The target is a DUF2795 domain-containing protein from the Microgenomates group.

Target sequence: MLDDATKQKIREHIATHHDGFPTTKAKLVEACNDMSDFSEDDKKWFMDTLPDGDYNSAEEVTTALGL

Starting nanobody, numbered sequentially along its chain: QVQLVESGGGLVQPGGSLRLSCAASGSIGRFLASGWYRQAPGKQRELVAHITDSGITNYADSVKGRFTISRDNAKNTVYLQMNSLKPEDTAVYYCNELYAVPNPDNPGRTIIPLSWGQGTQVTVSS

The two are predicted to dock like this:
Amino acid sequence: MLDDATKQKIREHIATHHDGFPTTKAKLVEACNDMSDFSEDDKKWFMDTLPDGDYNSAEEVTTALGL
Amino acid sequence: QVQLVESGGGLVQPGGSLRLSCAASGSIGRFLASGWYRQAPGKQRELVAHITDSGITNYADSVKGRFTISRDNAKNTVYLQMNSLKPEDTAVYYCNELYAVPNPDNPGRTIIPLSWGQGTQVTVSS
Repeated sequence: MLDDATKQKIREHIATHHDGFPTTKAKLVEACNDMSDFSEDDKKWFMDTLPDGDYNSAEEVTTALGL
Repeated sequence: QVQLVESGGGLVQPGGSLRLSCAASGSIGRFLASGWYRQAPGKQRELVAHITDSGITNYADSVKGRFTISRDNAKNTVYLQMNSLKPEDTAVYYCNELYAVPNPDNPGRTIIPLSWGQGTQVTVSS
């Protein structure tokens, strides 16, 4: 499981998504992969955990991830 | 339009067990994720357990090792097995489920509607 510090980094990343909403998993994954403070394991967790779909808000994304 | 029905709550002694069910019906698309949340009087709702379509689970630290979330894909039902219950587990438990459905305003795109159940009361008291 992710630790609390990593969970908080992910929440902040989603909340500051500059491309805005609605958005897709592909765009969210691309933004995550560009973050230098995420490990490769964290990036893999994000990609593996986030369901495919269109997301209308940061809340939808965090709910889908269990955050 | 997905309808969720929570069941399985009740009154139990400390150390006891309960299994909550969250049954989905209606126009069900592709299952994406589900979570159990709880809210005690005067407190904010908190995540208890979460499961994704790929089977990845996540638990609140306060329930880890005692609670287990699972899904029966054939029945479109998500369960929360609660063991070693404590008085601090007393709360109304809510489920949500996320399903991908076609976007009616832009066919060919998927949407993820949020759906919540009505809640089921769990009371742990001697």

Nothing here is measured: all structures and effects on binding are a model's predictions.

Would Ser54Lys, Arg109Ile and Ile112Thr be a step backward for this binder?

Result: No, the prediction is more like standing still, so the starting design stays. In CDR3, position 109 loses its salt bridge to target Asp54, and 112 leaves target Gly53 and Tyr55. Lys54 in CDR2 lands near the like-charged target Lys25. The pose shifts, and the contacts don't explain why these changes cost so little.

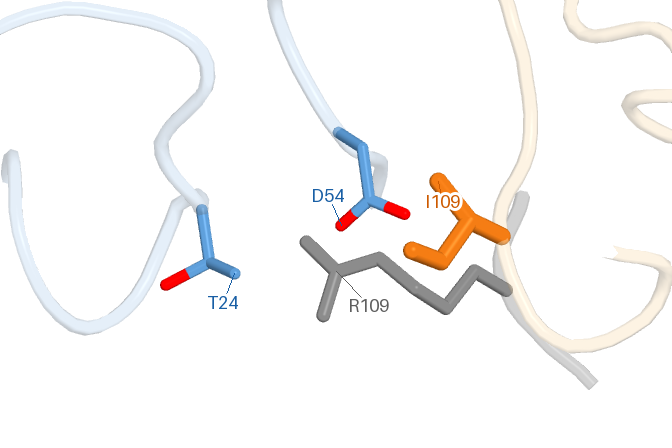
Arg109Ile beside target Thr24 and Asp54, with the old side chain gray, the new one orange and target residues blue. Dashes in these pictures mark polar contacts in a single prediction; a bond that most other predictions lack is treated as absent in the text.

Do Leu98Thr and Arg109Asp disrupt association with the target?

Result: Yes, predicted association suffers, and no reliable pose emerges. Leu98 in CDR3 had rested against target Thr63 and Ala64. Threonine offers less nonpolar surface, while Asp109 could repel target Asp54, so either may contribute.

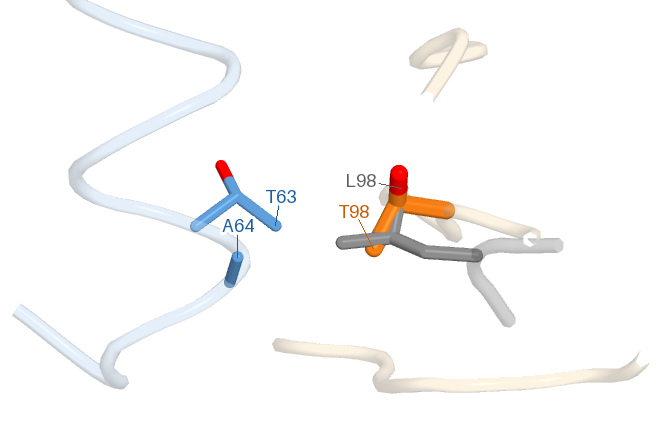
Leu98Thr with target Thr63 and Ala64.

Is the variant with Ser54Gly and Thr110Arg worse at binding than the best design so far?

Result: No, they are predicted to be comparable, and neither mutation is kept. Binder position 54 makes no lasting contact either way. Position 110 in CDR3 loses its backbone hydrogen bond to target Asp54, but binder Ile112 gains one, perhaps compensating.

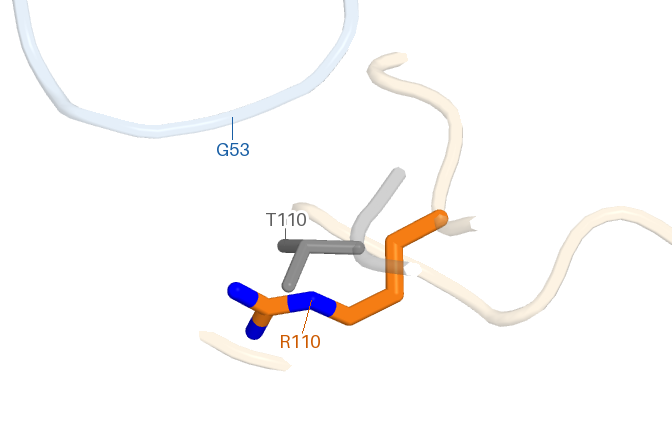
Thr110Arg near target Gly53.

Asn96Asp with Arg109Leu: good idea or bad idea for binding?

Result: Bad idea; predicted binding drops, and the pose is uncertain. Leucine cannot keep the salt bridge to target Asp54, and CDR3 position 96, which had grazed target Thr63, becomes negative near an acidic surface.

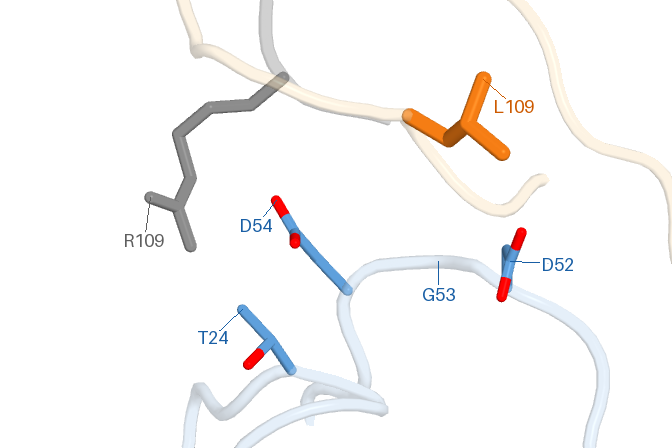
Arg109Leu overlaid on the earlier pose, with target Thr24, Asp52, Gly53 and Asp54.

Would Thr57Ile and Arg109Val set this binder back?

Result: Yes, modelled binding worsens, with no dependable pose. Thr57 in CDR2 had only brushed target Met1. Losing the salt bridge at 109 may matter, but a variant with isoleucine there held steady, so that cannot be the whole explanation.

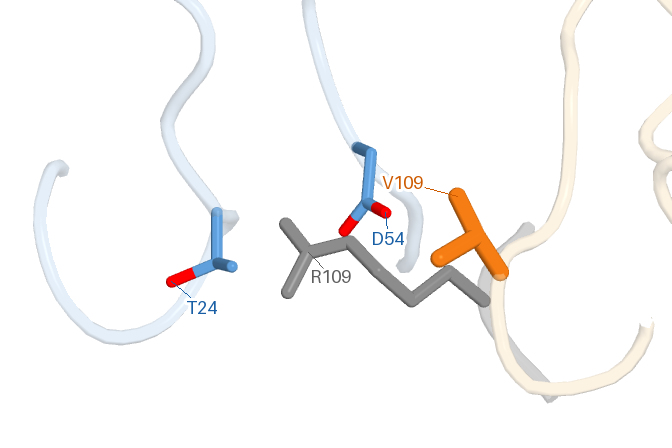
Arg109Val overlaid on the earlier pose, with target Thr24 and Asp54.

Do Val101Ala, Thr110Leu and Ile112Val, all in CDR3, disrupt association?

Result: No, predicted association is greatly promoted, and this becomes the best design so far. Ala101 makes no lasting contact, and Leu110 keeps the backbone bond to target Asp54. Val112 adds a second one and packs against target Tyr55 and Glu60, where isoleucine had met Gly53 and Tyr55. Framework Arg45 gains a salt bridge to target Glu59, binder Asn96 bonds to target Thr63, and binder Leu98 reaches target Glu60. The loop seems better seated, though no single mutation can be credited.

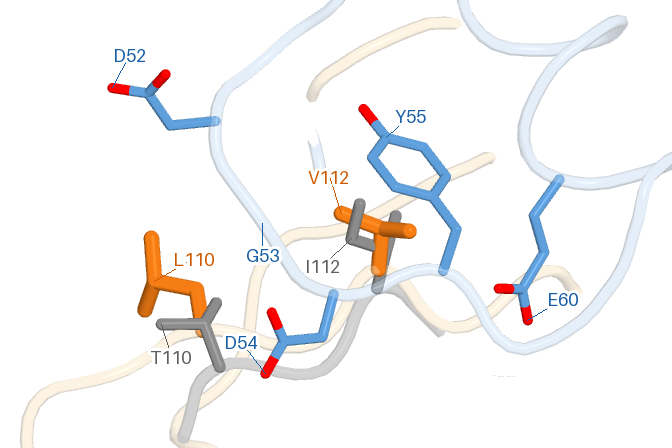
Ile112Val and Thr110Leu with target Asp52 through Tyr55 and Glu60.

Does the variant with Asn58Ser and Asn103Tyr bind worse than the best design so far?

Result: Yes, far worse in the prediction. Position 58 in CDR2 loses light contacts with target Met1, Lys7 and Gly66, and 103 in CDR3 loses its hydrogen bond to target Asp54. The pose shifts and the salt bridges from binder Arg45 and Arg109 break, which probably adds to the cost.

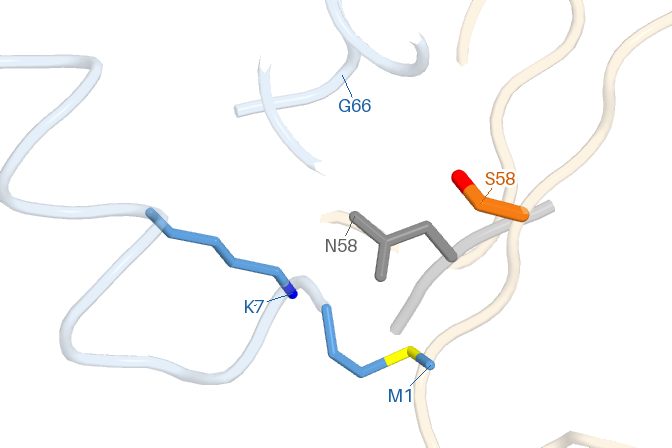
Asn58Ser with target Met1, Lys7 and Gly66.

Asn96Asp with Val112Ile: good or bad for binding?

Result: Bad; computed binding falls sharply, leaving no trustworthy pose. Asn96 had hydrogen-bonded to target Thr63, and aspartate there may be repelled by Glu59 and Glu60 on the same target helix. Isoleucine only restores the starting residue at 112, though this variant cannot separate the two effects.

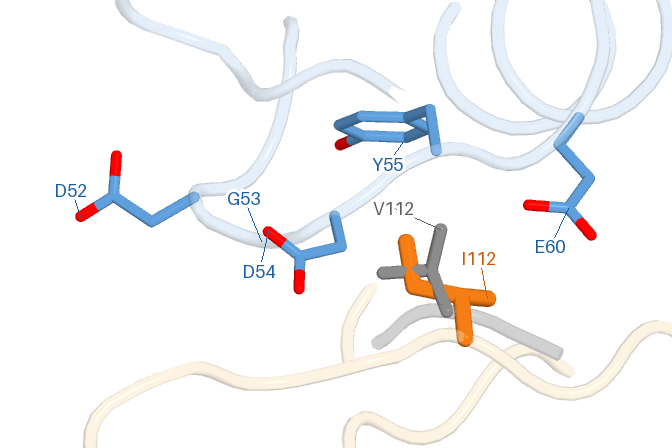
Val112Ile with target Asp52 through Tyr55 and Glu60.

Would Ile111Thr and Pro113Lys in CDR3 be a step backward?

Result: No, a predicted step forward, and both are carried on. Ile111 had only skimmed target Asp54, whereas threonine, with its hydroxyl, hydrogen-bonds to that residue's backbone and to target Asn56. Binder Val112 now also packs against target Gly53 and Asp54. Position 113 just grazes target Glu60 before and after, so threonine is the likelier contributor, although it is not tested alone.

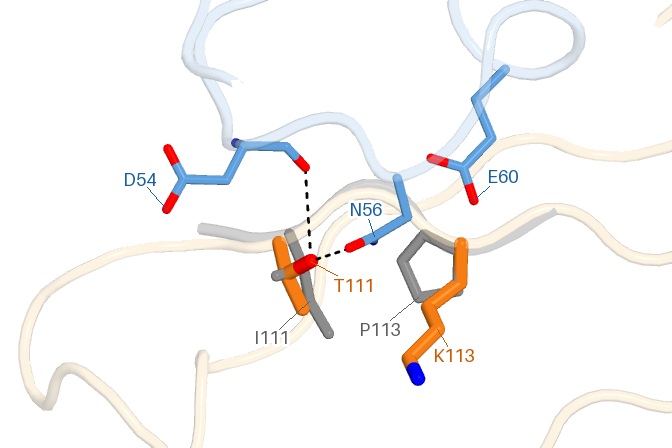
Ile111Thr and Pro113Lys with target Asp54, Asn56 and Glu60.

Do Asn96Asp and Val112Arg interfere with association?

Result: Yes, modelled association is severely disrupted, and the binder cannot be placed with confidence. Val112 had nestled among target Gly53, Asp54, Tyr55 and Glu60, where a long, charged arginine may not fit. Asp96 is also suspect, since every variant carrying it has lacked a reliable pose.

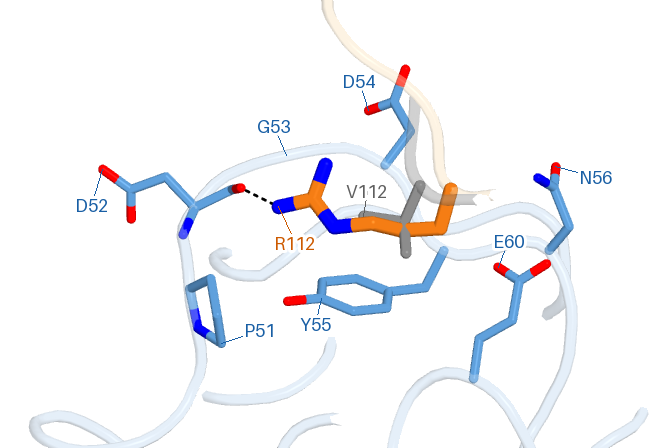
Val112Arg with target Pro51 through Asn56 and Glu60.

Is the variant with Asn96Tyr and Leu114Asn a poorer binder than the best design so far?

Result: Yes, it is predicted to be much poorer. Tyr96 gains packing against target Thr63, but CDR3 position 114 goes from lying firmly on target Glu59 and Thr63 to brushing them. Binder Trp116 also loses target Glu59, and binder His50 its bond to target Gly66. Leucine's nonpolar bulk may help hold the binder against this helix.

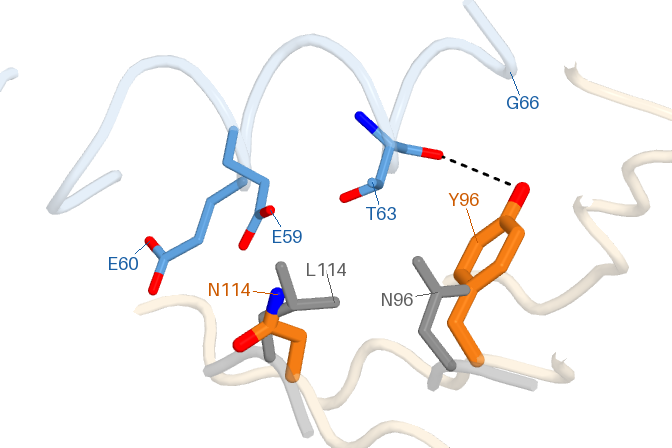
Leu114Asn and Asn96Tyr with target Glu59, Glu60, Thr63 and Gly66.

Asn103Ile with Val112Thr: good idea or bad?

Result: Bad idea; expected binding drops steeply. Ile103 cannot keep the hydrogen bond to target Asp54. Thr112 retains its backbone bonds and adds polar ones to target Asp54 and Glu60, but packs only against target Tyr55. Since threonine resembles valine in shape, hydrogen bonds may be a poor substitute for nonpolar packing here.

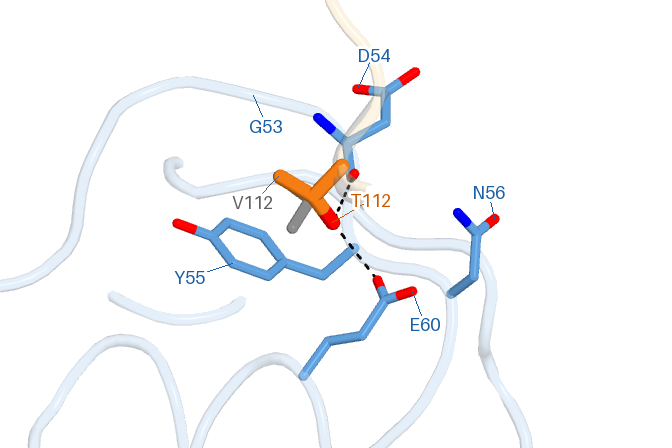
Val112Thr with target Gly53 through Asn56 and Glu60.

Would Thr52Glu and Val112Ile move this binder backward?

Result: No, predicted binding stands still, and the pair is set aside. Glu52 in CDR2 gains only a glancing contact with target Thr49, while Ile112 reproduces valine's contacts. That tolerance points toward Asp96 as the trouble in the earlier pairing with Val112Ile.

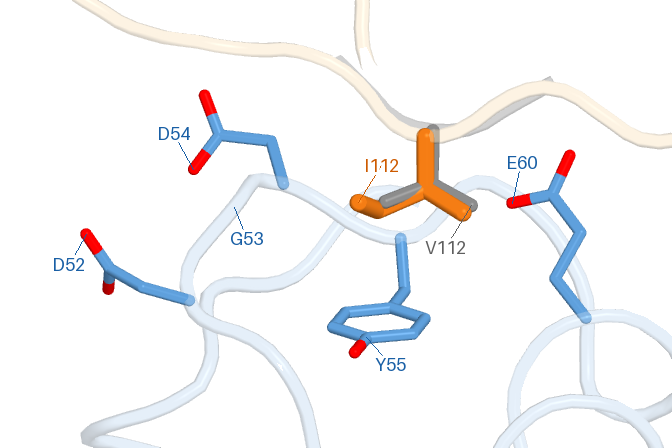
Val112Ile beside target Asp52 through Tyr55 and Glu60.

Do Leu110Ser and Thr111Asp disrupt association?

Result: Yes, association is predicted to weaken. Ser110 keeps the backbone bond to target Asp54. Asp111, however, gives up threonine's hydrogen bonds and sets a negative charge beside that same aspartate, the more plausible cause. Binder Val112 also loses its bond to target Asn56.

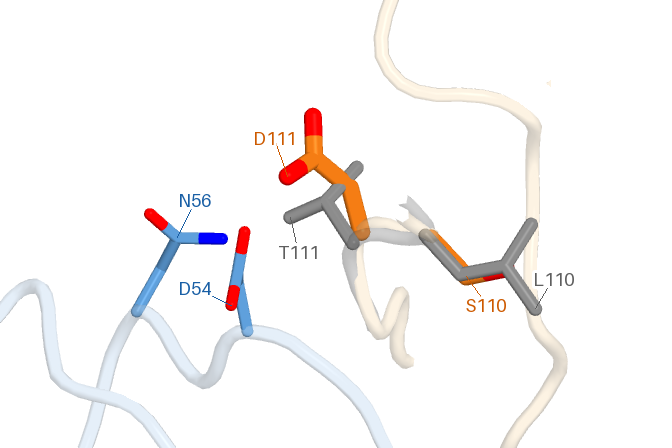
Thr111Asp and Leu110Ser with target Asp54 and Asn56.

Is the variant with Thr52Asn and Ser54Pro worse at binding than the best design so far?

Result: No, it is predicted to be better, and both mutations are kept. Neither CDR2 position has a lasting target contact before or after, and binder Asn103 even loses its bond to target Asp54. Proline might stiffen the loop, but the contacts don't explain the gain.

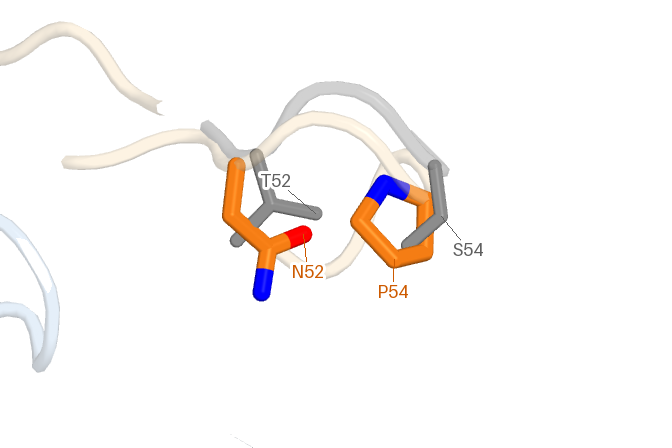
Thr52Asn and Ser54Pro, with no target residue close enough to draw.

His50Ala, Arg109Tyr and Leu110Met: good or bad for binding?

Result: Bad; predicted affinity falls a long way. Ala50 in CDR2 still touches target Gly66 but lacks histidine's hydrogen bonds to the backbone of target Thr63 and Gly66. Tyr109 forfeits the salt bridge to target Asp54, while Met110 preserves the backbone bond. Removing two polar anchors together probably explains the drop.

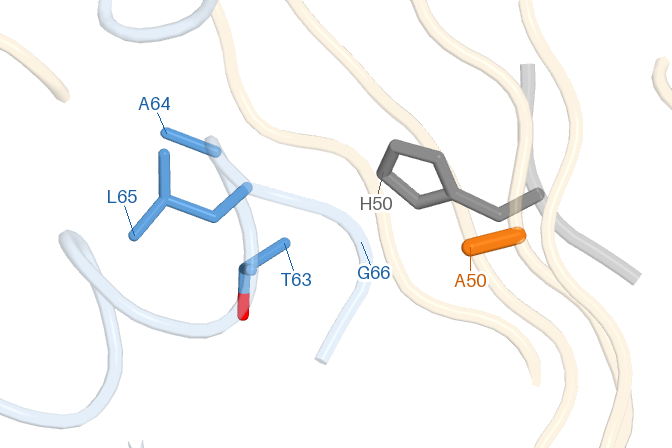
His50Ala with target Thr63 through Gly66.

Would Arg30Ala and Leu114Thr be a step backward?

Result: Yes, modelled binding worsens greatly. Position 30 in CDR1 loses a faint contact with target Asp52. Thr114 rests on target Glu60 instead of Glu59 and Thr63, and binder Leu98 also comes off target Thr63. Again, a smaller polar residue at 114 seems to cover the helix poorly.

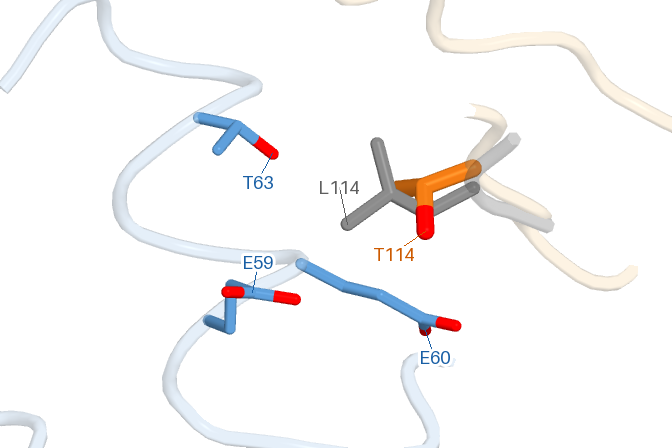
Leu114Thr with target Glu59, Glu60 and Thr63.

Do Ile56Ser and Val112Ile disturb association?

Result: No, computed association is essentially unaffected, and the best design so far stays. Binder position 56 in CDR2 makes no lasting contact in either form, and Ile112 again matches valine's packing and backbone bonds.

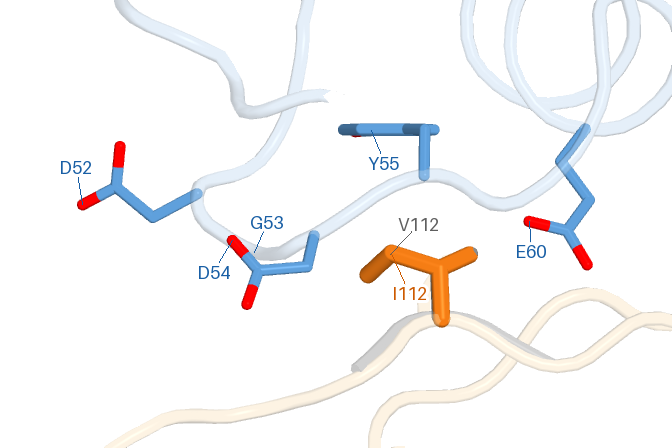
Val112Ile against target Asp52 through Tyr55 and Glu60.

Is the variant with Leu98Pro and Leu114Met worse at binding than the best design so far?

Result: Yes, far worse by prediction. Pro98 keeps target Ala64 but trades Glu60 and Thr63 for Pro51, while Met114 keeps target Thr63 and swaps Glu59 for Glu60. Binder Thr111 loses its bond to target Asn56. Proline may distort CDR3, though methionine could share the blame.

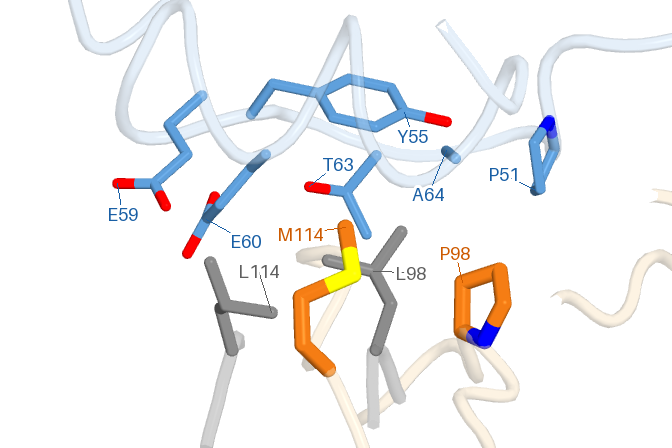
Leu114Met and Leu98Pro with target Pro51, Tyr55, Glu59, Glu60, Thr63 and Ala64.

The best design overall carries Thr52Asn, Ser54Pro, Val101Ala, Thr110Leu, Ile111Thr, Ile112Val and Pro113Lys. It is predicted to bind far better than the start, with moderate confidence in its interface.

Final sequence: QVQLVESGGGLVQPGGSLRLSCAASGSIGRFLASGWYRQAPGKQRELVAHINDPGITNYADSVKGRFTISRDNAKNTVYLQMNSLKPEDTAVYYCNELYAAPNPDNPGRLTVKLSWGQGTQVTVSS

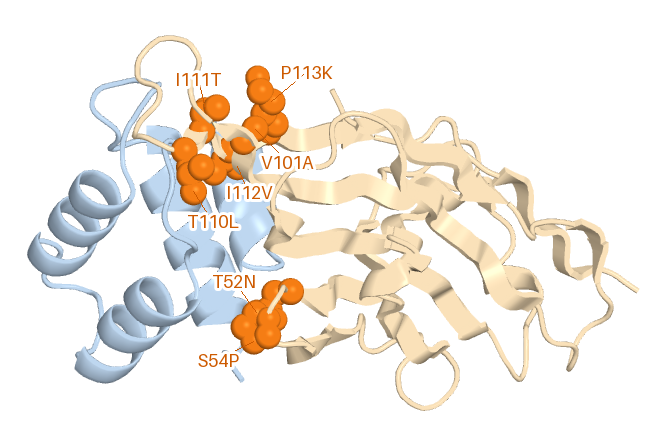
The final complex, with the target pale blue, the binder pale orange and mutated side chains as orange spheres.

The predictions favor a CDR3 whose backbone pairs with target Asp54 through positions 110 and 112. Several side chains preserve that bond at 110, while 112 does best with nonpolar valine or isoleucine against target Tyr55, and 111 with a neutral hydrogen-bonding threonine facing target Asn56. They also favor leucines at binder 98 and 114 covering the target helix around Thr63, binder His50 bonding to the backbone at its end, and binder Arg45 and Arg109 pairing with target Glu59 and Asp54, respectively.

The changes to avoid in the binder are aspartate at 96, 109 or 111, arginine or threonine at 112, small polar residues at 98 or 114, proline at 98 and alanine at 50. Because every variant combines mutations, each of these preferences remains an inference.